The target is chloramphenicol acetyltransferase from Eubacteriales.

Target sequence: MAFTPIDEQTWERREYLEVFRQTAIYLTAEVDITPLYRHTKARGEKLYPALVWCVAAVLNRHAHFRYGRDEAGRIGIWDELHPYYTVPRRDAPDLFAMKVTRFTPDYDAFLSRFREDYARAETCGRLLCDETLPPNVCGISAMPGLAFSAFSFGGDPKPDFTPFVLLGKVHPAGDRTVLPVGGEFAHAVNDGGHISGFFKELEETAAKLFPD

Starting minibinder: SIRPVVFRQPYNPSNAEAIDRRIERLRERGYRVEAERQGGSLWLRVYMTPDSSLDELLSLAPAPR

The predicted pose of the binder on its target:
Amino acid sequence: MAFTPIDEQTWERREYLEVFRQTAIYLTAEVDITPLYRHTKARGEKLYPALVWCVAAVLNRHAHFRYGRDEAGRIGIWDELHPYYTVPRRDAPDLFAMKVTRFTPDYDAFLSRFREDYARAETCGRLLCDETLPPNVCGISAMPGLAFSAFSFGGDPKPDFTPFVLLGKVHPAGDRTVLPVGGEFAHAVNDGGHISGFFKELEETAAKLFPD
Amino acid sequence: SIRPVVFRQPYNPSNAEAIDRRIERLRERGYRVEAERQGGSLWLRVYMTPDSSLDELLSLAPAPR
Repeated sequence: MAFTPIDEQTWERREYLEVFRQTAIYLTAEVDITPLYRHTKARGEKLYPALVWCVAAVLNRHAHFRYGRDEAGRIGIWDELHPYYTVPRRDAPDLFAMKVTRFTPDYDAFLSRFREDYARAETCGRLLCDETLPPNVCGISAMPGLAFSAFSFGGDPKPDFTPFVLLGKVHPAGDRTVLPVGGEFAHAVNDGGHISGFFKELEETAAKLFPD
Repeated sequence: SIRPVVFRQPYNPSNAEAIDRRIERLRERGYRVEAERQGGSLWLRVYMTPDSSLDELLSLAPAPR
């Protein structure tokens, strides 16, 4: 994986880091996933890998979602992010495991990886299924039982630059099918255009994943 | 329906004036802002209207320091 350090002396967001170093922004929006939902339902296919891929795809399109720190603590931009997502445990259905799947723009190849990784995570018997976690991940979690209208974390202020995404319960809205999507963004590196663009692009990406 | 945008940041003597000025600027622009101190942080719930701009809301930065 490649990491491009920035020069903090000349970095365009240096002043934003000084002001917003630990500022988190939480925004929840309903995303129209009607074409995606209809396609997967009609074919008996799983929605979750497609949603995980769509989130990762949007984040991977833009450098402003790929800021991070390397092992030396240098601020920089990862060339890519891999989704790091939740999987219900088969041995303990009330618990979950975390699993990384390497991102690829080719959804069929991603789905093949996802299926294998998901199956391993279901049975790994613990929270952290990966022996080593790459530093360039984006966190994705799901609450498939709740059509939430807002979320936030009660722990420490946001320590990293990478967005965190929460997927809610799919539900009807008239003739559309919508998904509540929550985002946690670091204000040091993300502003209104980035955040509104994330939700807009997520909807567009989902609509185009399975044309026709 | 109108959903709040939530800001969470540390709140202490070194940044309180800047954050308070941000709250004032938001209110002057017509945003409804609810502020609550909890766990060493300040939580701002900023309620948008259908005519509100997310870009505008997020561009209202506090003064440095």

Every structure and every effect on binding described here came from computation rather than experiment.

The first trial paired Q9L with L58R, and the variant was predicted to bind worse. The binder's Gln9, on its first strand, had rested against the target's Thr23, while Leu58, on its second helix, had nestled among the target's Ile25, Asp191, Gly192 and Ile195. The variant could not be placed reliably on the target, and neither swap could be blamed alone. The starting design remained the template, the best design so far.

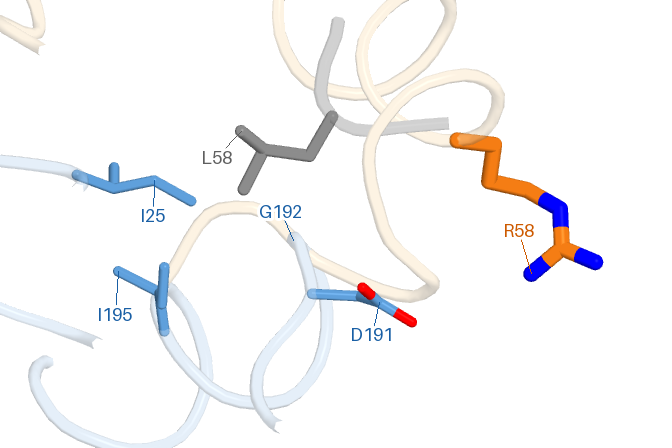
L58R laid onto the template's pose near target Ile25, Asp191, Gly192 and Ile195, with the old side chain gray, the new one orange and target residues blue. These views use one predicted model apiece and draw its polar contacts as dashes; the text follows the consensus of the predictions, so the two can differ.

V6I was predicted to bind better and became the template. Like valine, this first-strand isoleucine lay against the target's Tyr26 and shared a backbone hydrogen bond with it, but it also reached the target's Ser152. The extra carbon probably filled space while keeping the branched shape that suits a strand. The gain came even though the binder's Arg22 loosened from target Phe20 and His187, and its Trp43 left Ser152.

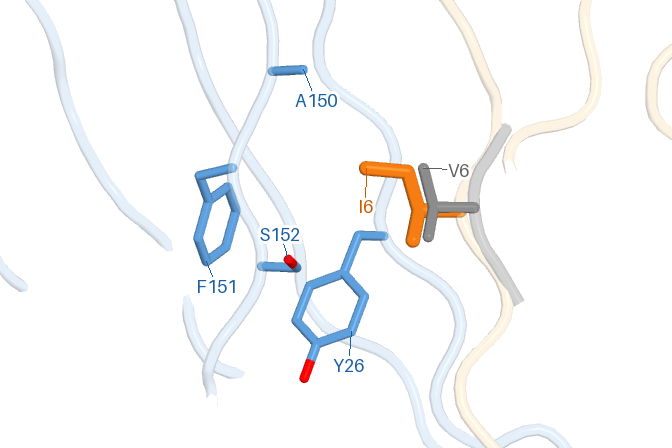
V6I beside target Tyr26, Ala150, Phe151 and Ser152.

Combining R22M and D55N made predicted binding far worse. Arg22, on the binder's first helix, had only grazed the target's Phe20, whereas Asp55, on the second, had touched target Gly192 and hydrogen-bonded to the backbone of Gly193. Neutral asparagine may be a poorer partner for that backbone, but with two swaps and no dependable model, the cause stayed open.

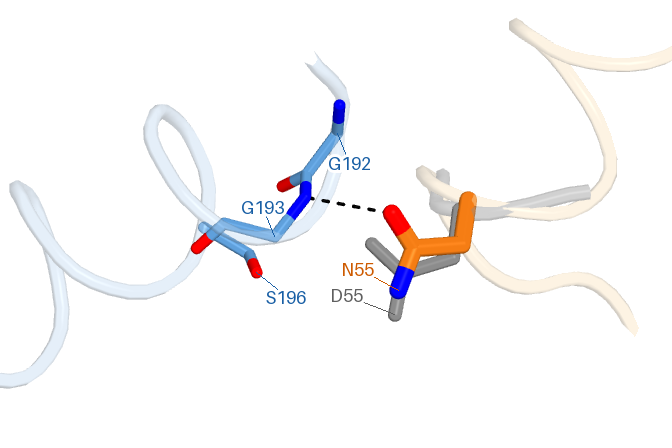
D55N near target Gly192, Gly193 and Ser196.

With Q9H, the design was predicted to bind worse. Glutamine had leaned on the target's Thr23, and a stiffer ring may have fitted there less easily, although the variant's placement was too uncertain to tell.

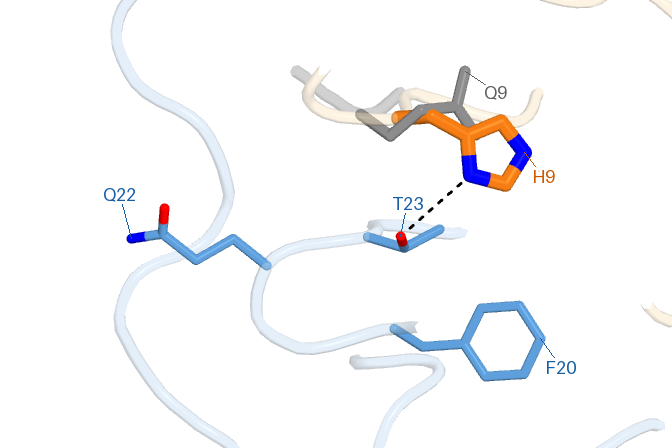
Q9H with target Phe20, Gln22 and Thr23.

Next came F7Y, Q9G and D55R, together predicted to bind far worse. The original residues had contacted the target at Ile25, Thr23 and the Gly192–Gly193 pair, respectively. The swaps added a hydroxyl by a greasy contact, removed a side chain and reversed a charge. Any of these might explain why no convincing complex emerged.

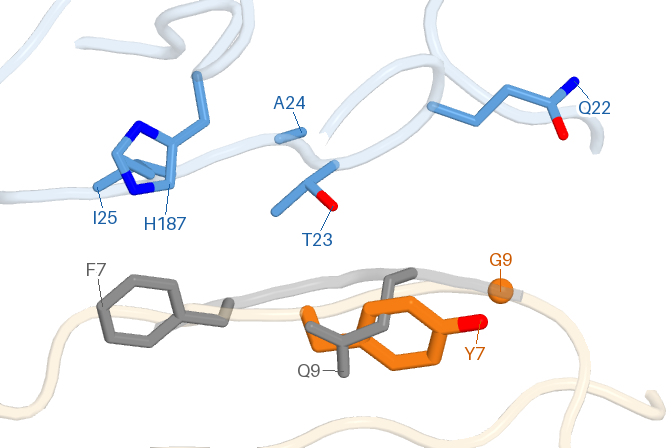
F7Y and Q9G overlaid on the template's pose, near target Thr23, Ile25 and His187.

Predicted binding was worse with I6R. Isoleucine had fitted against the target's Tyr26 and Ser152, while the arginine variant had no clear placement. A long, charged side chain seems less suited to this spot than compact, nonpolar isoleucine or valine.

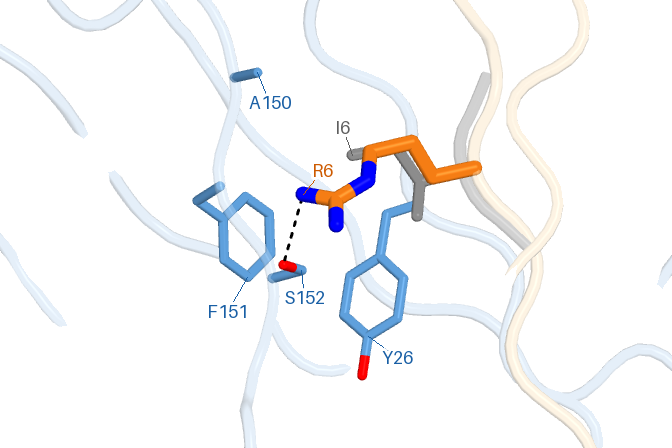
I6R next to target Tyr26, Ala150, Phe151 and Ser152.

A trial of R3Y with I6V gave a design predicted to bind worse. On the binder's first strand, Tyr3 replaced arginine's salt bridge to the target's Glu30 with a hydrogen bond, and lay against target Thr28 and Ser149. The binder's Val6 no longer reached target Ser152. Valine had already fared worse than isoleucine, so the tyrosine's own effect was unclear.

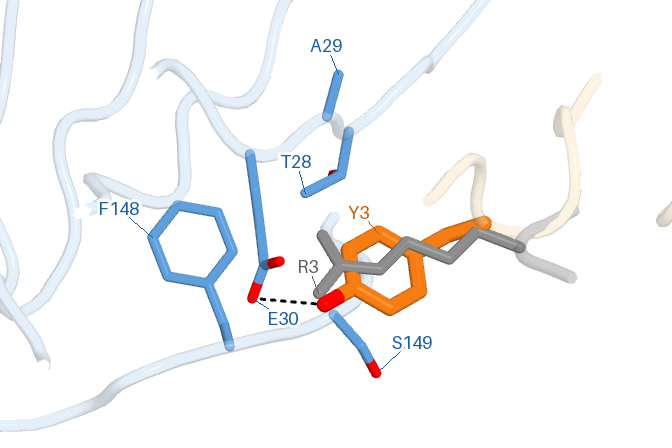
R3Y among target Thr28, Glu30 and Ser149.

When I6V was paired with L58R, the variant was predicted to bind far worse. No trustworthy arrangement emerged. Since the starting design had formed an interface with valine, suspicion fell on the arginine, which put a charge where leucine had met the target's Ile25, Asp191 and Gly192.

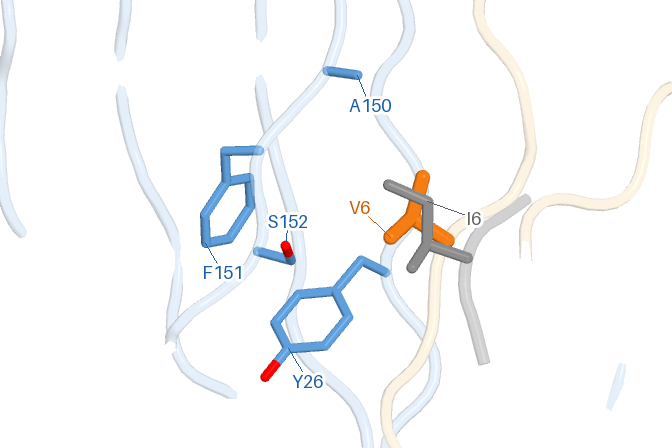
I6V laid onto the template's pose beside target Tyr26 and Ser152.

Q9Y was predicted to bind far worse. What replaced glutamine's contact with the target's Thr23 could not be established, but as with histidine, a rigid ring may have been awkward against this target loop.

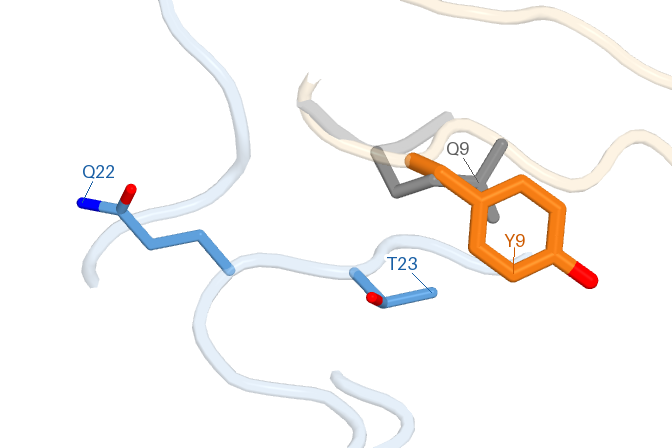
Q9Y by target Gln22 and Thr23.

On its own, L58K left the design predicted to bind far worse. Leucine had covered the target's Ile25 and Gly192, and the lysine variant found no reliable fit. Although the target's Asp191 offered an opposite charge nearby, this patch appears to prefer a nonpolar partner.

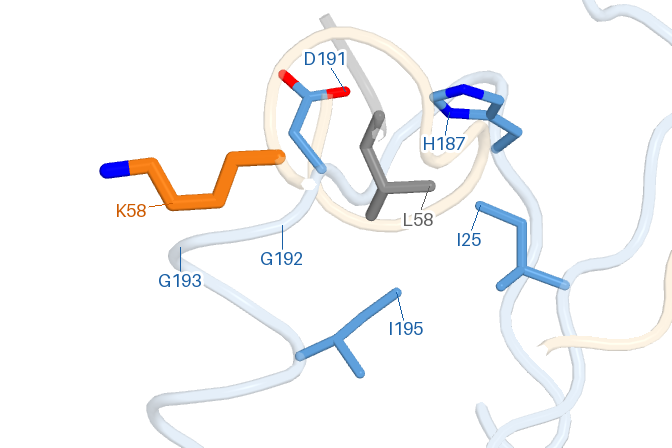
L58K overlaid on the template's pose, near target Ile25, His187, Asp191 and Gly192.

The Q9F variant was predicted to bind worse. Its position on the target was uncertain, as with the other rings tried in place of glutamine. Together they suggested that a slimmer, flexible side chain sits more comfortably by the target's Thr23.

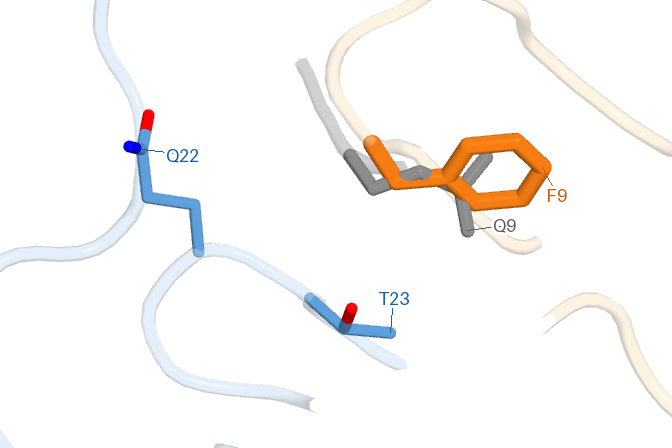
Q9F alongside target Gln22 and Thr23.

With L58F, the design was predicted to bind better, and it became the template. Phenylalanine kept leucine's contacts with the target's Ile25, Asp191 and Gly192 and added His187, though the binder's Asp55 slipped off Gly192. Unlike lysine or arginine, the ring offered more surface without a charge, which probably suited this patch.

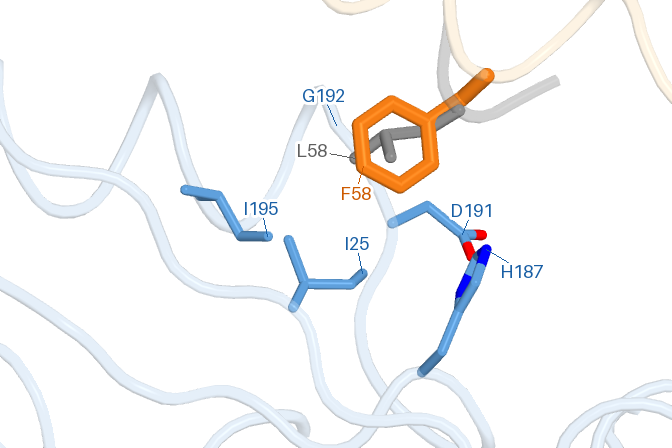
L58F among target Ile25, His187, Asp191, Gly192 and Ile195.

R3L, P4S and A63R together were predicted to bind better, and all were carried forward. The binder's Leu3 gave up the salt bridge to target Glu30, but both it and Ser4 gained backbone hydrogen bonds with target Thr28. Ser4 also bonded to the backbone of target Ser149, whereas proline had rested on neighboring Ala150. Toward the binder's tip, Ser1 now paired with the backbone of Glu30, and Ile2 met target Leu27. Elsewhere, the binder's Phe58 lost touch with target Asp191, and loop position 63 made no lasting contact before or after.

Proline lacks the backbone NH used in strand pairing, so removing it plausibly let the strands zip further together. No swap was tested alone, however, so the credit belongs to the set.

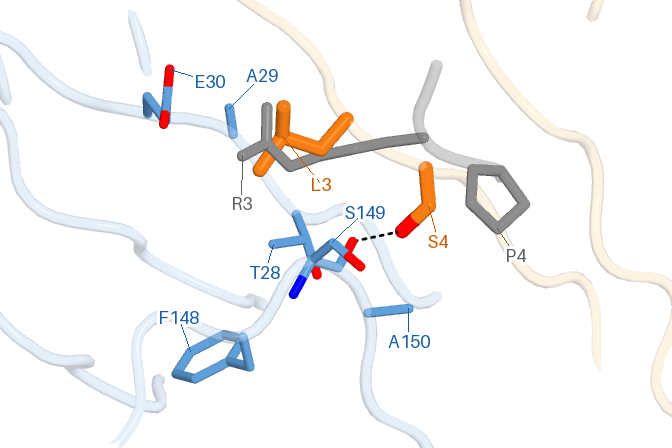
R3L and P4S along target Thr28, Glu30, Ser149 and Ala150.

The combination of S1L, R8Y and L54Q was predicted to bind far worse. In the template, Ser1 had paired with the target's Glu30, Arg8 had hydrogen-bonded to the target loop from Phe153 to Asp156, and Leu54 on the second helix had covered the target's Leu27. Losing the loop bonds or making a greasy contact polar could each have hurt, but there was no credible complex to inspect.

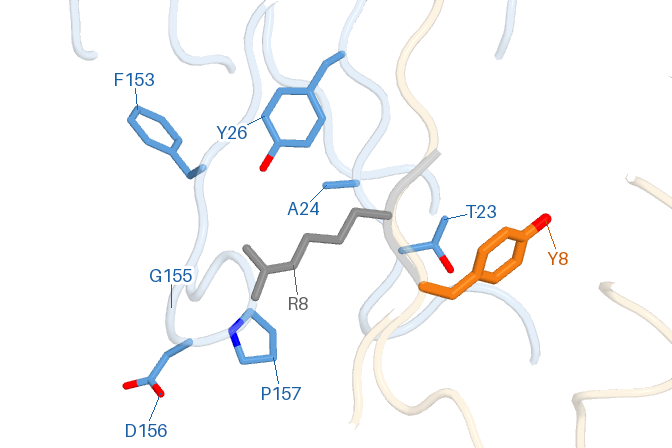
R8Y laid onto the template's pose near target Ala24, Tyr26, Phe153, Gly155 and Asp156.

S41F left predicted binding about the same, so the template kept its serine. That third-strand residue had made no consistent contact, while phenylalanine reached the target's Gln22 and Pro157. Meanwhile, the binder's Arg8 lost its contact with target Tyr26 and its hydrogen bond to Phe153, perhaps canceling the gain.

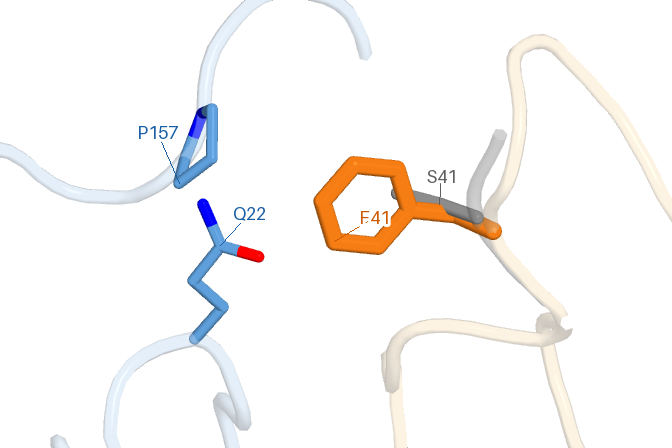
S41F beside target Gln22 and Pro157.

After the single swap R8D, the design was predicted to bind far worse. Aspartate preserved the backbone pairing with the target's Ala24, but lost the contact with Tyr26 and the hydrogen bonds to the backbone of Phe153, Gly154, Gly155 and Asp156. The binder's Trp43 also lost its bond to Phe153. Arginine can reach out and donate hydrogen bonds to backbone carbonyls, which a short, negative side chain cannot, and that probably explains the drop.

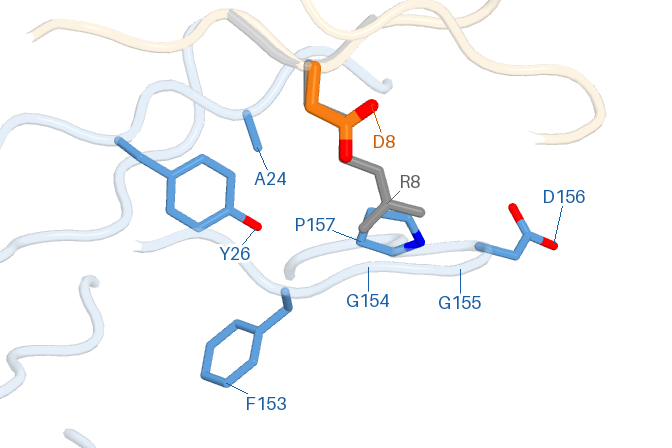
R8D with target Ala24, Tyr26 and the loop from Phe153 to Pro157.

Y31F with R45I was predicted to bind better, and both swaps entered the template. The binder's loop position 31 had no stable target contact either way. On its third strand, Arg45 had just brushed the target's Ser149 and Ala150, and isoleucine held on to neither. The binder's Trp43 gained a hydrogen bond to target Ser152, hinting at an indirect effect, but the swapped residues' own contacts did not explain the result.

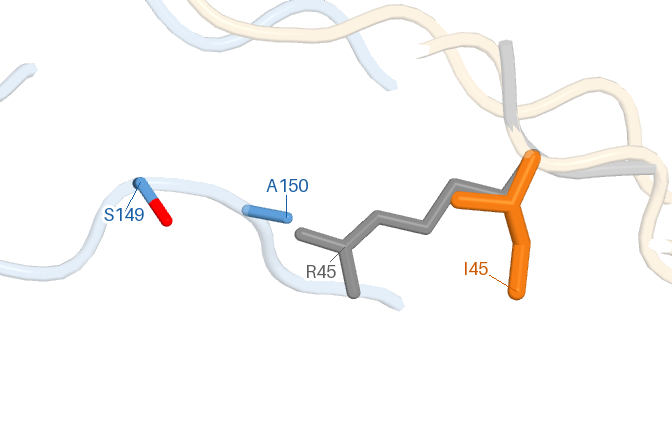
R45I near target Ser149 and Ala150.

That design was the best overall, with a confidently modeled interface, and was predicted to bind far better than the start. It carried R3L, P4S, V6I, Y31F, R45I, L58F and A63R.

Final sequence: SILSVIFRQPYNPSNAEAIDRRIERLRERGFRVEAERQGGSLWLIVYMTPDSSLDELFSLAPRPR

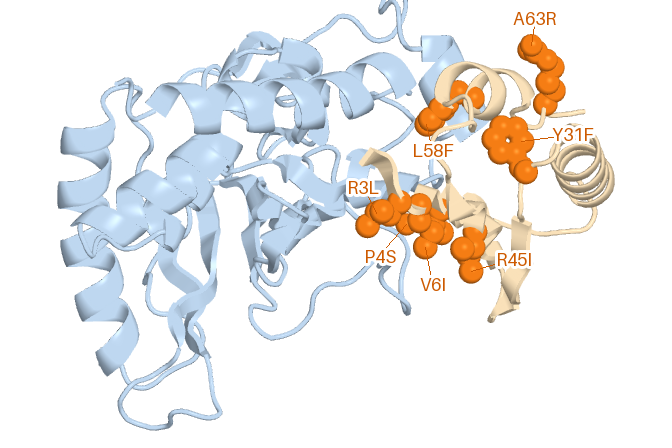
The final complex, with the target pale blue, the binder pale orange and side chains that differ from the start as orange spheres.

Against this target, the predictions favor a binder whose first strand pairs, backbone to backbone, with the target strand from Ala24 to Glu30. That pairing was longest with the binder's Leu3 and Ser4 in place of arginine and proline. Along the same binder strand, they favor branched, nonpolar isoleucine at 6 against target Tyr26, arginine at 8 to hold the target's Phe153–Asp156 loop, and glutamine at 9 beside target Thr23. On the second helix, phenylalanine at 58 suits the target's Ile25, His187 and Gly192. The binder's Phe7 and Leu54 supplied further nonpolar contacts and Trp43 added hydrogen bonds, though none was tested alone. The swaps to avoid in the binder are a positive charge at 6 or 58, aspartate at 8 and an aromatic ring at 9.